# Editing a nanobody against a bacterial DUF4242 domain-containing protein

Target sequence: MHRYMVVRTFPAGALAGLDAAGKKAVNKCNSTHNVKWVYSYANADKTKTFCIYEGPNEQAIRDAAASNKIPVDDIIEIPVVLKPK

Starting nanobody, numbered sequentially along the chain: EVQLLESGGGLVQPGGSLRLSCAASGRTSSIDAMGWFRQAPGKGREFVATIGLSDGKTYYGDSVKGRFTISRDNSKNTAYLQMNSLRAEDTAVYYCAALENSPHGNFFFFNMDYWGQGTQVTVSS

This is the structural model for those sequences.
Amino acid sequence: MHRYMVVRTFPAGALAGLDAAGKKAVNKCNSTHNVKWVYSYANADKTKTFCIYEGPNEQAIRDAAASNKIPVDDIIEIPVVLKPK
Amino acid sequence: EVQLLESGGGLVQPGGSLRLSCAASGRTSSIDAMGWFRQAPGKGREFVATIGLSDGKTYYGDSVKGRFTISRDNSKNTAYLQMNSLRAEDTAVYYCAALENSPHGNFFFFNMDYWGQGTQVTVSS
Repeated sequence: MHRYMVVRTFPAGALAGLDAAGKKAVNKCNSTHNVKWVYSYANADKTKTFCIYEGPNEQAIRDAAASNKIPVDDIIEIPVVLKPK
Repeated sequence: EVQLLESGGGLVQPGGSLRLSCAASGRTSSIDAMGWFRQAPGKGREFVATIGLSDGKTYYGDSVKGRFTISRDNSKNTAYLQMNSLRAEDTAVYYCAALENSPHGNFFFFNMDYWGQGTQVTVSS
């Protein structure tokens, strides 16, 4: 399992349906690809997101995104953690 | 393939109402949701509303909630957007969109599979 950051761009408001049921559906879809959504950061209007995933390889991350019909601008492997302390 | 045809756009005064229609044709049996997005000059595209075709579940963007109502007529493969209490900031090109074969139903409104050509809505005094 490797860690990836995925960059995405959305129309404003496009994440309006991401409620508990929607998150459950995304997590179920990701699990069929051995992909785990860890957390995401977004800008204020949620038009740009930076999503952290764990998965076996980059292709699995792309396949999970395609199955969820979620856009991908870039996928970056980020195996190194830099902590302030 | 699916074709989407919007209609009902036009010029309206502030506080007025318009009703947009989006008729779907072609291979529509796989369409899970229909909705609207809009784009004002110099701005990015904004989500307006969506409706699930089988469950009727609706979602609205915060800027239109309480003023706009999305509905459907599955016998005509048509979605409607009733726009009430229109404001100048509602001026935009309104695009119909449709989502095909969604693995998670009608919860997300990204990467819509089909888009209409758009209809202009102008709110001006």

All structures and binding outcomes here are computed predictions, not measurements.

## D55S

How does D55S change binding to the target?

It leaves predicted binding about as it is. Asp55 sits in the binder's CDR2 loop and has no lasting contact with the target, and neither does the smaller, neutral serine, so the charge here probably matters little. Binder Phe108 picks up a contact with target Leu15, without evident benefit. The starting design remains the parent sequence.

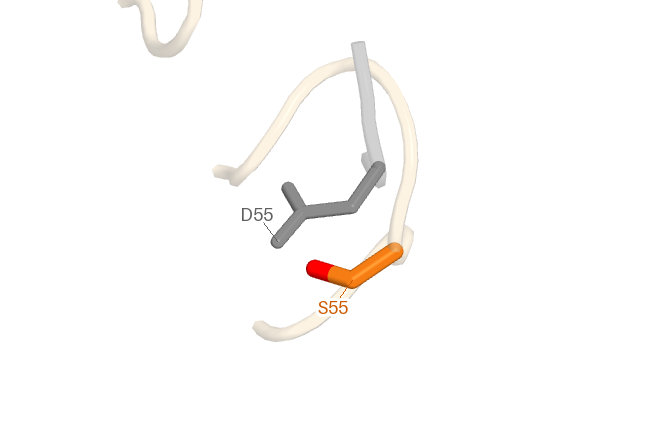
D55S, with the old side chain in gray and the new one in orange; target residues, blue in close-ups, are too distant to appear here. Only one of the repeated predictions is pictured each time, with dashes for its possible hydrogen bonds; a bond that most other predictions lack is treated as absent in the text.

## Y59F and F109L

Would a mutant carrying Y59F and F109L lose its grip on the target?

No, its modelled grip stays about the same. Without the tyrosine hydroxyl, the ring at CDR2 position 59 still rests on target Gly17. In CDR3, Leu109 gives up the contact Phe109 has with that glycine, while binder Phe108 gains one with target Leu15. The edits may each be neutral or may offset one another, and the pair is not kept.

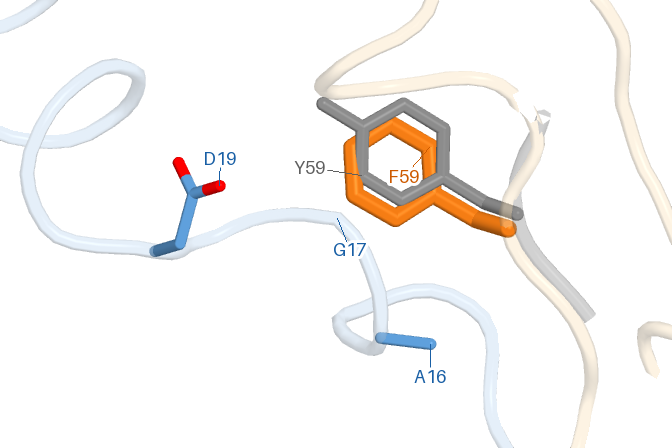
Y59F beside target Ala16, Gly17 and Asp19.

## Y59I

Is the Y59I mutant worse at binding than the parent sequence?

No, it is predicted to be better. Tyr59 touches target Gly17, whereas Ile59 lies against both Ala16 and Gly17. A branched, nonpolar side chain plausibly suits this stretch of target loop, which offers mostly backbone and a methyl group. Elsewhere, binder Leu99 meets target Lys69 and binder Phe109 leaves target Gly17, so the benefit need not be purely local. Y59I is carried forward.

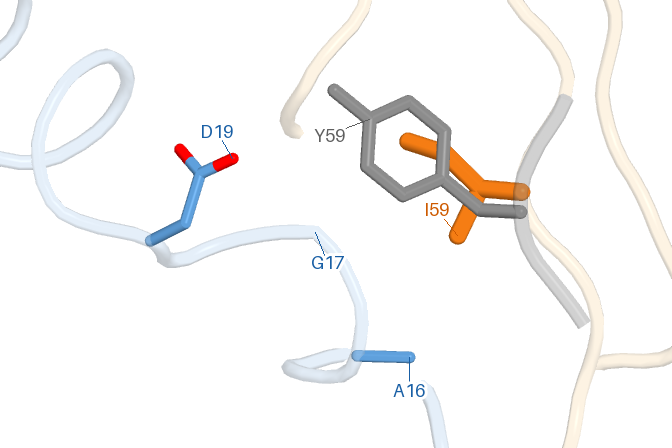
Y59I with target Ala16, Gly17 and Asp19.

## P103D and D113L

Does the binder gain or lose affinity with P103D and D113L together?

It loses a great deal of predicted affinity. In the parent's CDR3, Pro103 rests on target Ser67 and Asp113 forms a salt bridge with target Lys69. The mutant cannot be placed reliably on the target, so its contacts are unknown. Leucine cannot form that salt bridge, and removing proline may loosen the loop, but either edit could be responsible. Both are dropped.

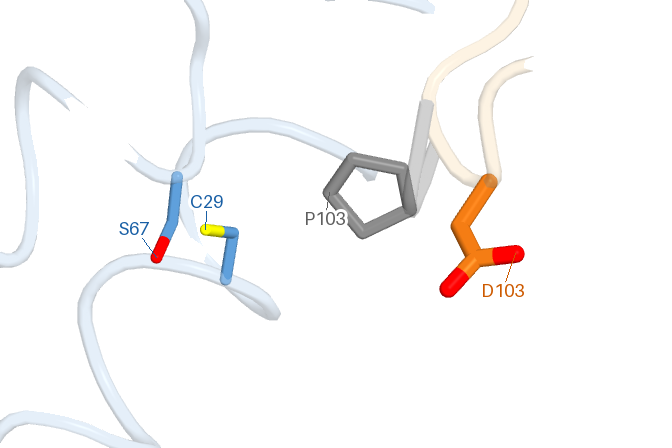
P103D near target Cys29 and Ser67.

## I59W

How does I59W alter the interaction between binder and target?

The computed interaction is about as strong as before. Trp59 keeps the contact with target Gly17 but not with Ala16. The salt bridge from binder Lys57 to target Asp19 also goes, as does the contact of binder Phe110 with target Pro71. The broad indole ring may compensate, and touching Ala16 appears dispensable. The parent sequence keeps Ile59.

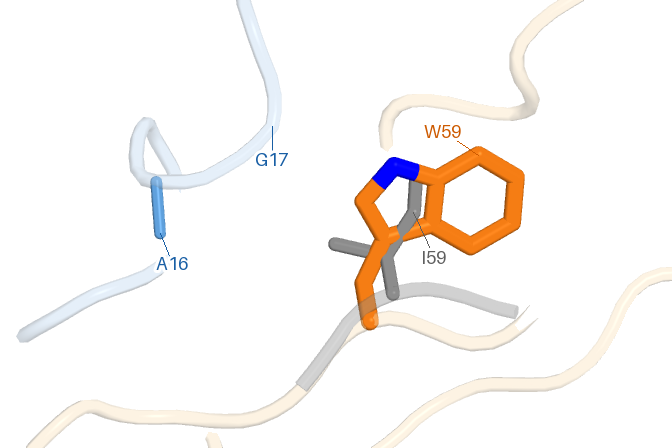
I59W next to target Ala16 and Gly17.

## F109L and N111P

If F109L and N111P went into the binder, would the complex be more or less stable?

More stable, by prediction. Phe109 has no persistent target contact in the parent sequence, but Leu109 nestles against target Ala14, and their backbones form a hydrogen bond. Pro111 touches target Ile70, where Asn111 touches Lys69 and Pro71.

Other contacts shift too: binder Phe107 and Phe108 reach target Lys23 and Phe10, respectively, while binder Phe47, Leu99 and Pro103 release target Ala14, Lys69 and Ser67. Proline restricts the backbone and may hold CDR3 in a shape that lets Leu109 pair with the target loop, though this mutant cannot separate their contributions. Both edits are carried forward.

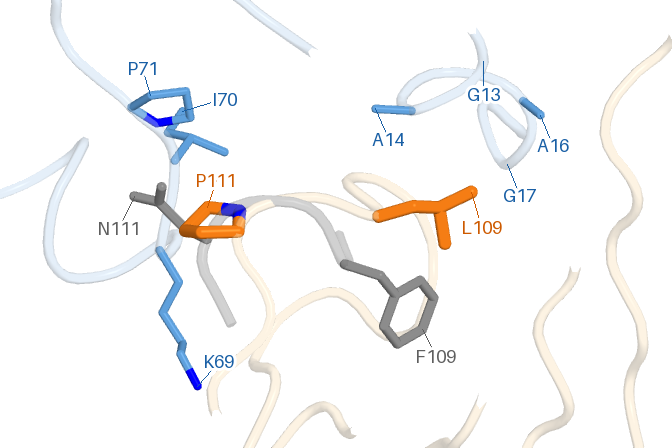
N111P and F109L among target residues including Ala14, Lys69, Ile70 and Pro71.

## F107V

What does F107V do to binding?

It erodes predicted binding. In CDR3, Phe107 spreads across target Leu18, Asp19, Gly22, Lys23, Val26 and Trp37, while the much smaller valine reaches only Leu18 and Gly22. Binder His104 also loses target Val26, and binder Phe108 trades target Phe10 for Leu18. The likely cost is lost packing with too little in return, and the parent sequence is unchanged.

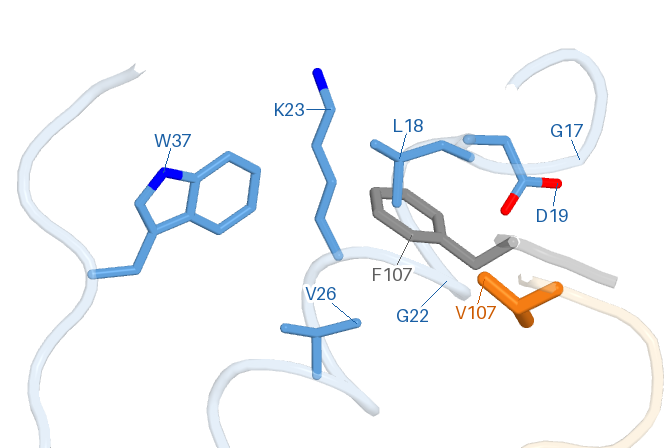
F107V facing target residues including Leu18, Gly22, Lys23, Val26 and Trp37.

## N106Q

Would the N106Q mutant hold the target less firmly?

No, its grip is expected to tighten. Glutamine keeps the amide of Asn106 in CDR3 and extends it by a methylene group. Both residues merely graze target Gly17, and no contact changes elsewhere, so the contacts do not explain the gain. N106Q joins the parent sequence.

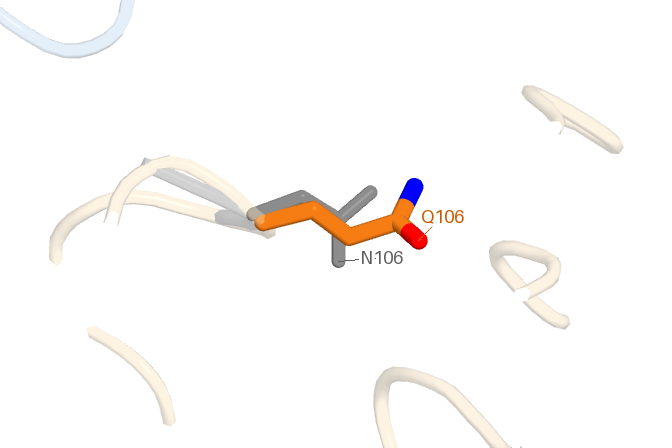
N106Q, with no target residue near enough to be drawn.

## I59E

Does the I59E mutant bind less well than the parent sequence?

Yes, it is predicted to be far worse. Glu59 still touches target Gly17 but loses Ala16. Binder Arg45 also loses its backbone hydrogen bond to target Ala12, and binder Phe107 leaves target Asp19. Since tryptophan gives up Ala16 without penalty, charge is the likelier problem: a carboxylate is costly to pull out of water against an uncharged patch, and nearby target Asp19 may repel it. Ile59 stays.

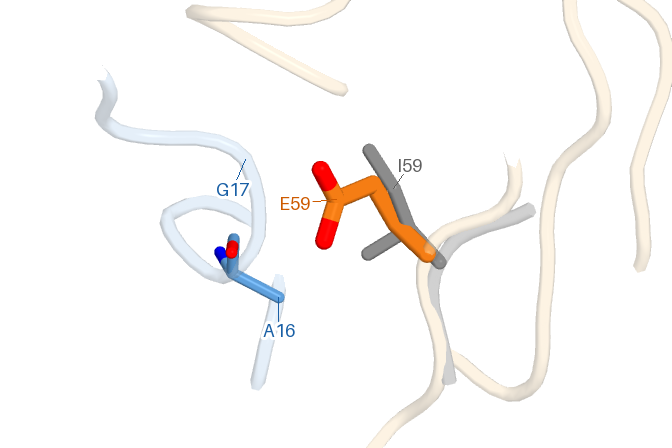
I59E alongside target Ala16 and Gly17.

## F107V with Gln106 in place

Does F107V raise or lower affinity when the parent sequence carries Gln106?

It raises predicted affinity. Valine again covers only target Leu18 and Gly22, giving up Asp19, Lys23 and Val26, but now its backbone forms a hydrogen bond with that of Leu18. Binder His104 gains target Ala25 and moves its hydrogen bond from the backbone of target Asn68 to the side chain, and binder Pro103 reaches target Lys69. Binder Ile59 and Phe108 lose target Gly17 and Phe10, respectively.

Only N106Q distinguishes this mutant from the earlier F107V mutant, so the edit's effect depends on its neighbor. Gln106 may let the loop settle where backbone pairing repays the lost ring. This time F107V is kept.

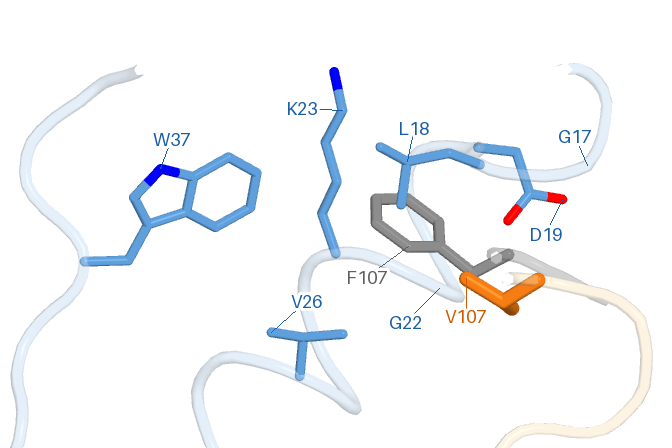
F107V with target residues including Gly17, Leu18, Asp19, Gly22 and Val26.

## L109W

What effect does L109W have on the interaction with the target?

The modelled interaction is greatly diminished. Tryptophan abandons leucine's packing and backbone hydrogen bond with target Ala14. It lies instead against target Leu18, Val26 and Ile70 and hydrogen-bonds to the backbone of Asn68. Binder Val107 loses both its hydrogen bond and its packing with target Leu18.

Contacts do appear elsewhere, such as binder Phe47 with target Ala14, but the bulky ring seems to pull CDR3 out of its backbone pairing. The edit is discarded.

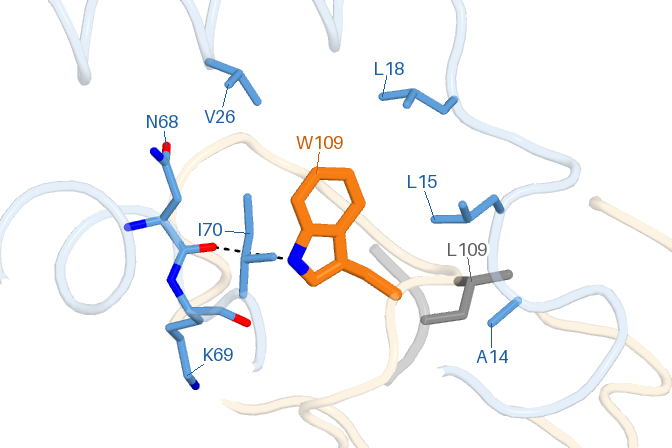
L109W amid target residues including Ala14, Leu18, Val26, Asn68 and Ile70.

## E100M and L109Y

Would E100M and L109Y together make the complex more or less stable?

Much less stable, in the prediction. Met100 in CDR3 keeps the hydrogen bond that Glu100 makes to target Lys69 through its backbone. Tyr109, however, only brushes target Ala14 and Gly17, and the backbone bonds from binder positions 109 and 107 to target Ala14 and Leu18 disappear. New packing by binder Phe47 and Pro111 does not rescue the mutant. The resemblance to L109W points to tyrosine, although losing the charge of Glu100 may contribute. Neither edit is kept.

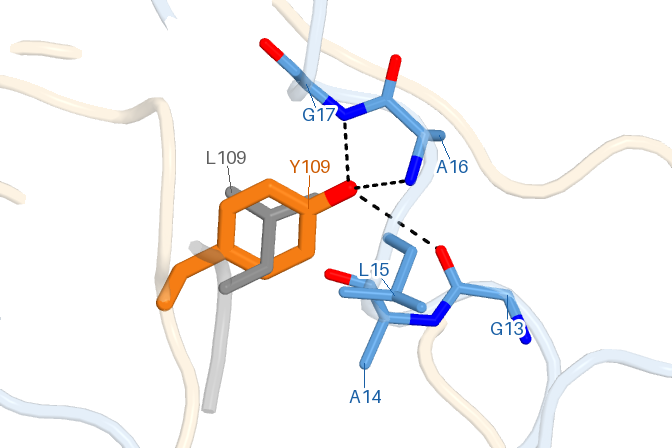
L109Y beside the target loop from Gly13 to Gly17.

## F110V

How does binding respond to F110V?

Predicted binding falls sharply. Phe110 in CDR3 sits against target Phe10 and Pro11; valine touches these as well as Ala14 and Pro71. The list of partners therefore does not explain the loss. An aromatic face can pack broadly against phenylalanine and proline rings, and valine probably fills that space poorly. Phe110 is retained.

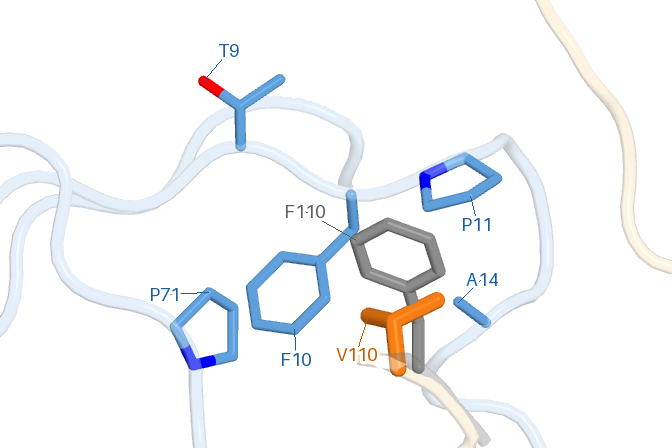
F110V with target Thr9, Phe10, Pro11, Ala14 and Pro71.

## P103R

Would P103R loosen the binder's grip?

Yes, the computed grip loosens greatly. Pro103 lies against target Asn68 and Lys69, while arginine finds no stable partner. Binder His104 loses its contact with target Val26 and its hydrogen bond to Asn68, and binder Val107 loses its backbone bond to target Leu18. Proline may brace this part of CDR3, and a positive charge may be unwelcome near target Lys69. The parent sequence keeps Pro103.

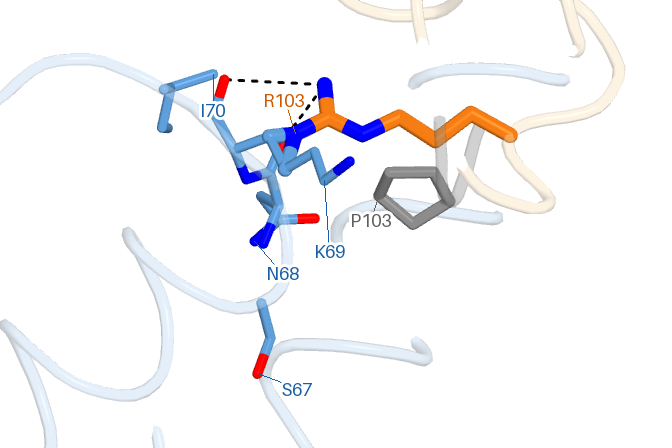
P103R near target Ser67, Asn68, Lys69 and Ile70.

## F108W

Is the F108W mutant a poorer binder than the parent sequence?

Yes, it is predicted to be worse. Phe108 in CDR3 occupies a hydrophobic patch formed by target Leu15, Leu18, Val26 and Ile70. Tryptophan keeps these partners and adds target Phe10, but binder Val107 loses its backbone hydrogen bond to target Leu18. The larger ring may fit only by displacing the adjacent backbone. Phe108 stays.

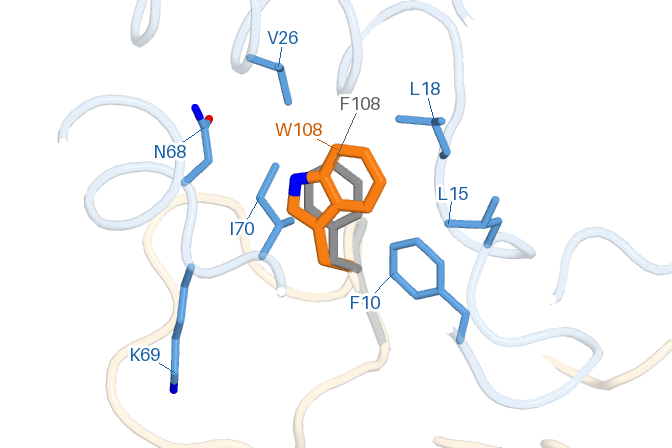
F108W among target residues including Phe10, Leu15, Leu18, Val26 and Ile70.

## L109M

Does the L109M mutant gain or lose affinity?

It loses predicted affinity. Methionine preserves leucine's packing and backbone hydrogen bond with target Ala14, and binder Phe47 gains a contact with that alanine, so the contacts offer no clear cause. Perhaps the flexible, unbranched chain costs more to hold still. Leu109 is retained.

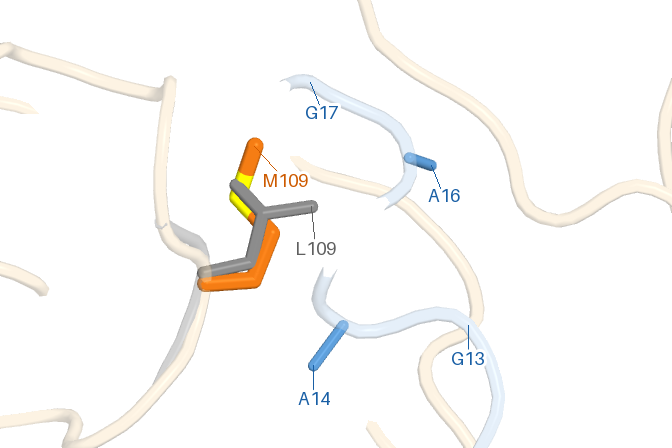
L109M beside target Gly13, Ala14, Ala16 and Gly17.

## What this target wants from a binder

The best design carries Y59I, N106Q, F107V, F109L and N111P, and is predicted to bind far better than the starting nanobody, with a confidently modelled interface.

Final sequence: EVQLLESGGGLVQPGGSLRLSCAASGRTSSIDAMGWFRQAPGKGREFVATIGLSDGKTIYGDSVKGRFTISRDNSKNTAYLQMNSLRAEDTAVYYCAALENSPHGQVFLFPMDYWGQGTQVTVSS

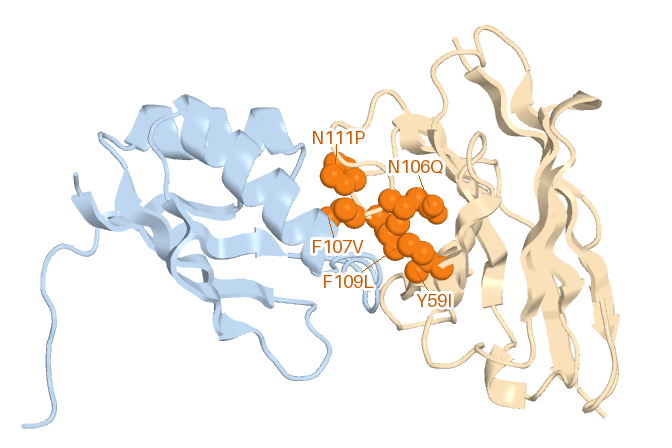
The final complex, with the target in pale blue, the binder in pale orange and the side chains that differ from the start as orange spheres.

The predictions favor a binder that pairs its backbone with the target loop from Ala12 to Leu18. Framework residues Arg45 and Phe47 hydrogen-bond to target Ala12, while CDR3 residues Leu109 and Val107 bond to target Ala14 and Leu18. Nonpolar packing surrounds this pairing: binder Phe108 covers target Leu15, Leu18, Val26 and Ile70, binder Phe110 meets target Phe10 and Pro11, and binder Phe37 also rests on Pro11. Binder Pro103 and His104 engage target Asn68, and target Lys69 takes a backbone hydrogen bond from binder Glu100 and a salt bridge from Asp113.

The favored binder side chains are phenylalanine at 108 and 110, proline at 103, leucine at 109 together with proline at 111, and a hydrophobic residue such as isoleucine or tryptophan at 59. Valine is preferred at 107 with Gln106 beside it, but not with Asn106.

The predictions disfavor negative charge at 59, arginine at 103, the P103D and D113L pair, shrinking 110 to valine, and longer or bulkier replacements for Phe108 and Leu109. Extra side-chain contacts appear to be a poor trade when they cost the backbone hydrogen bonds to the target loop.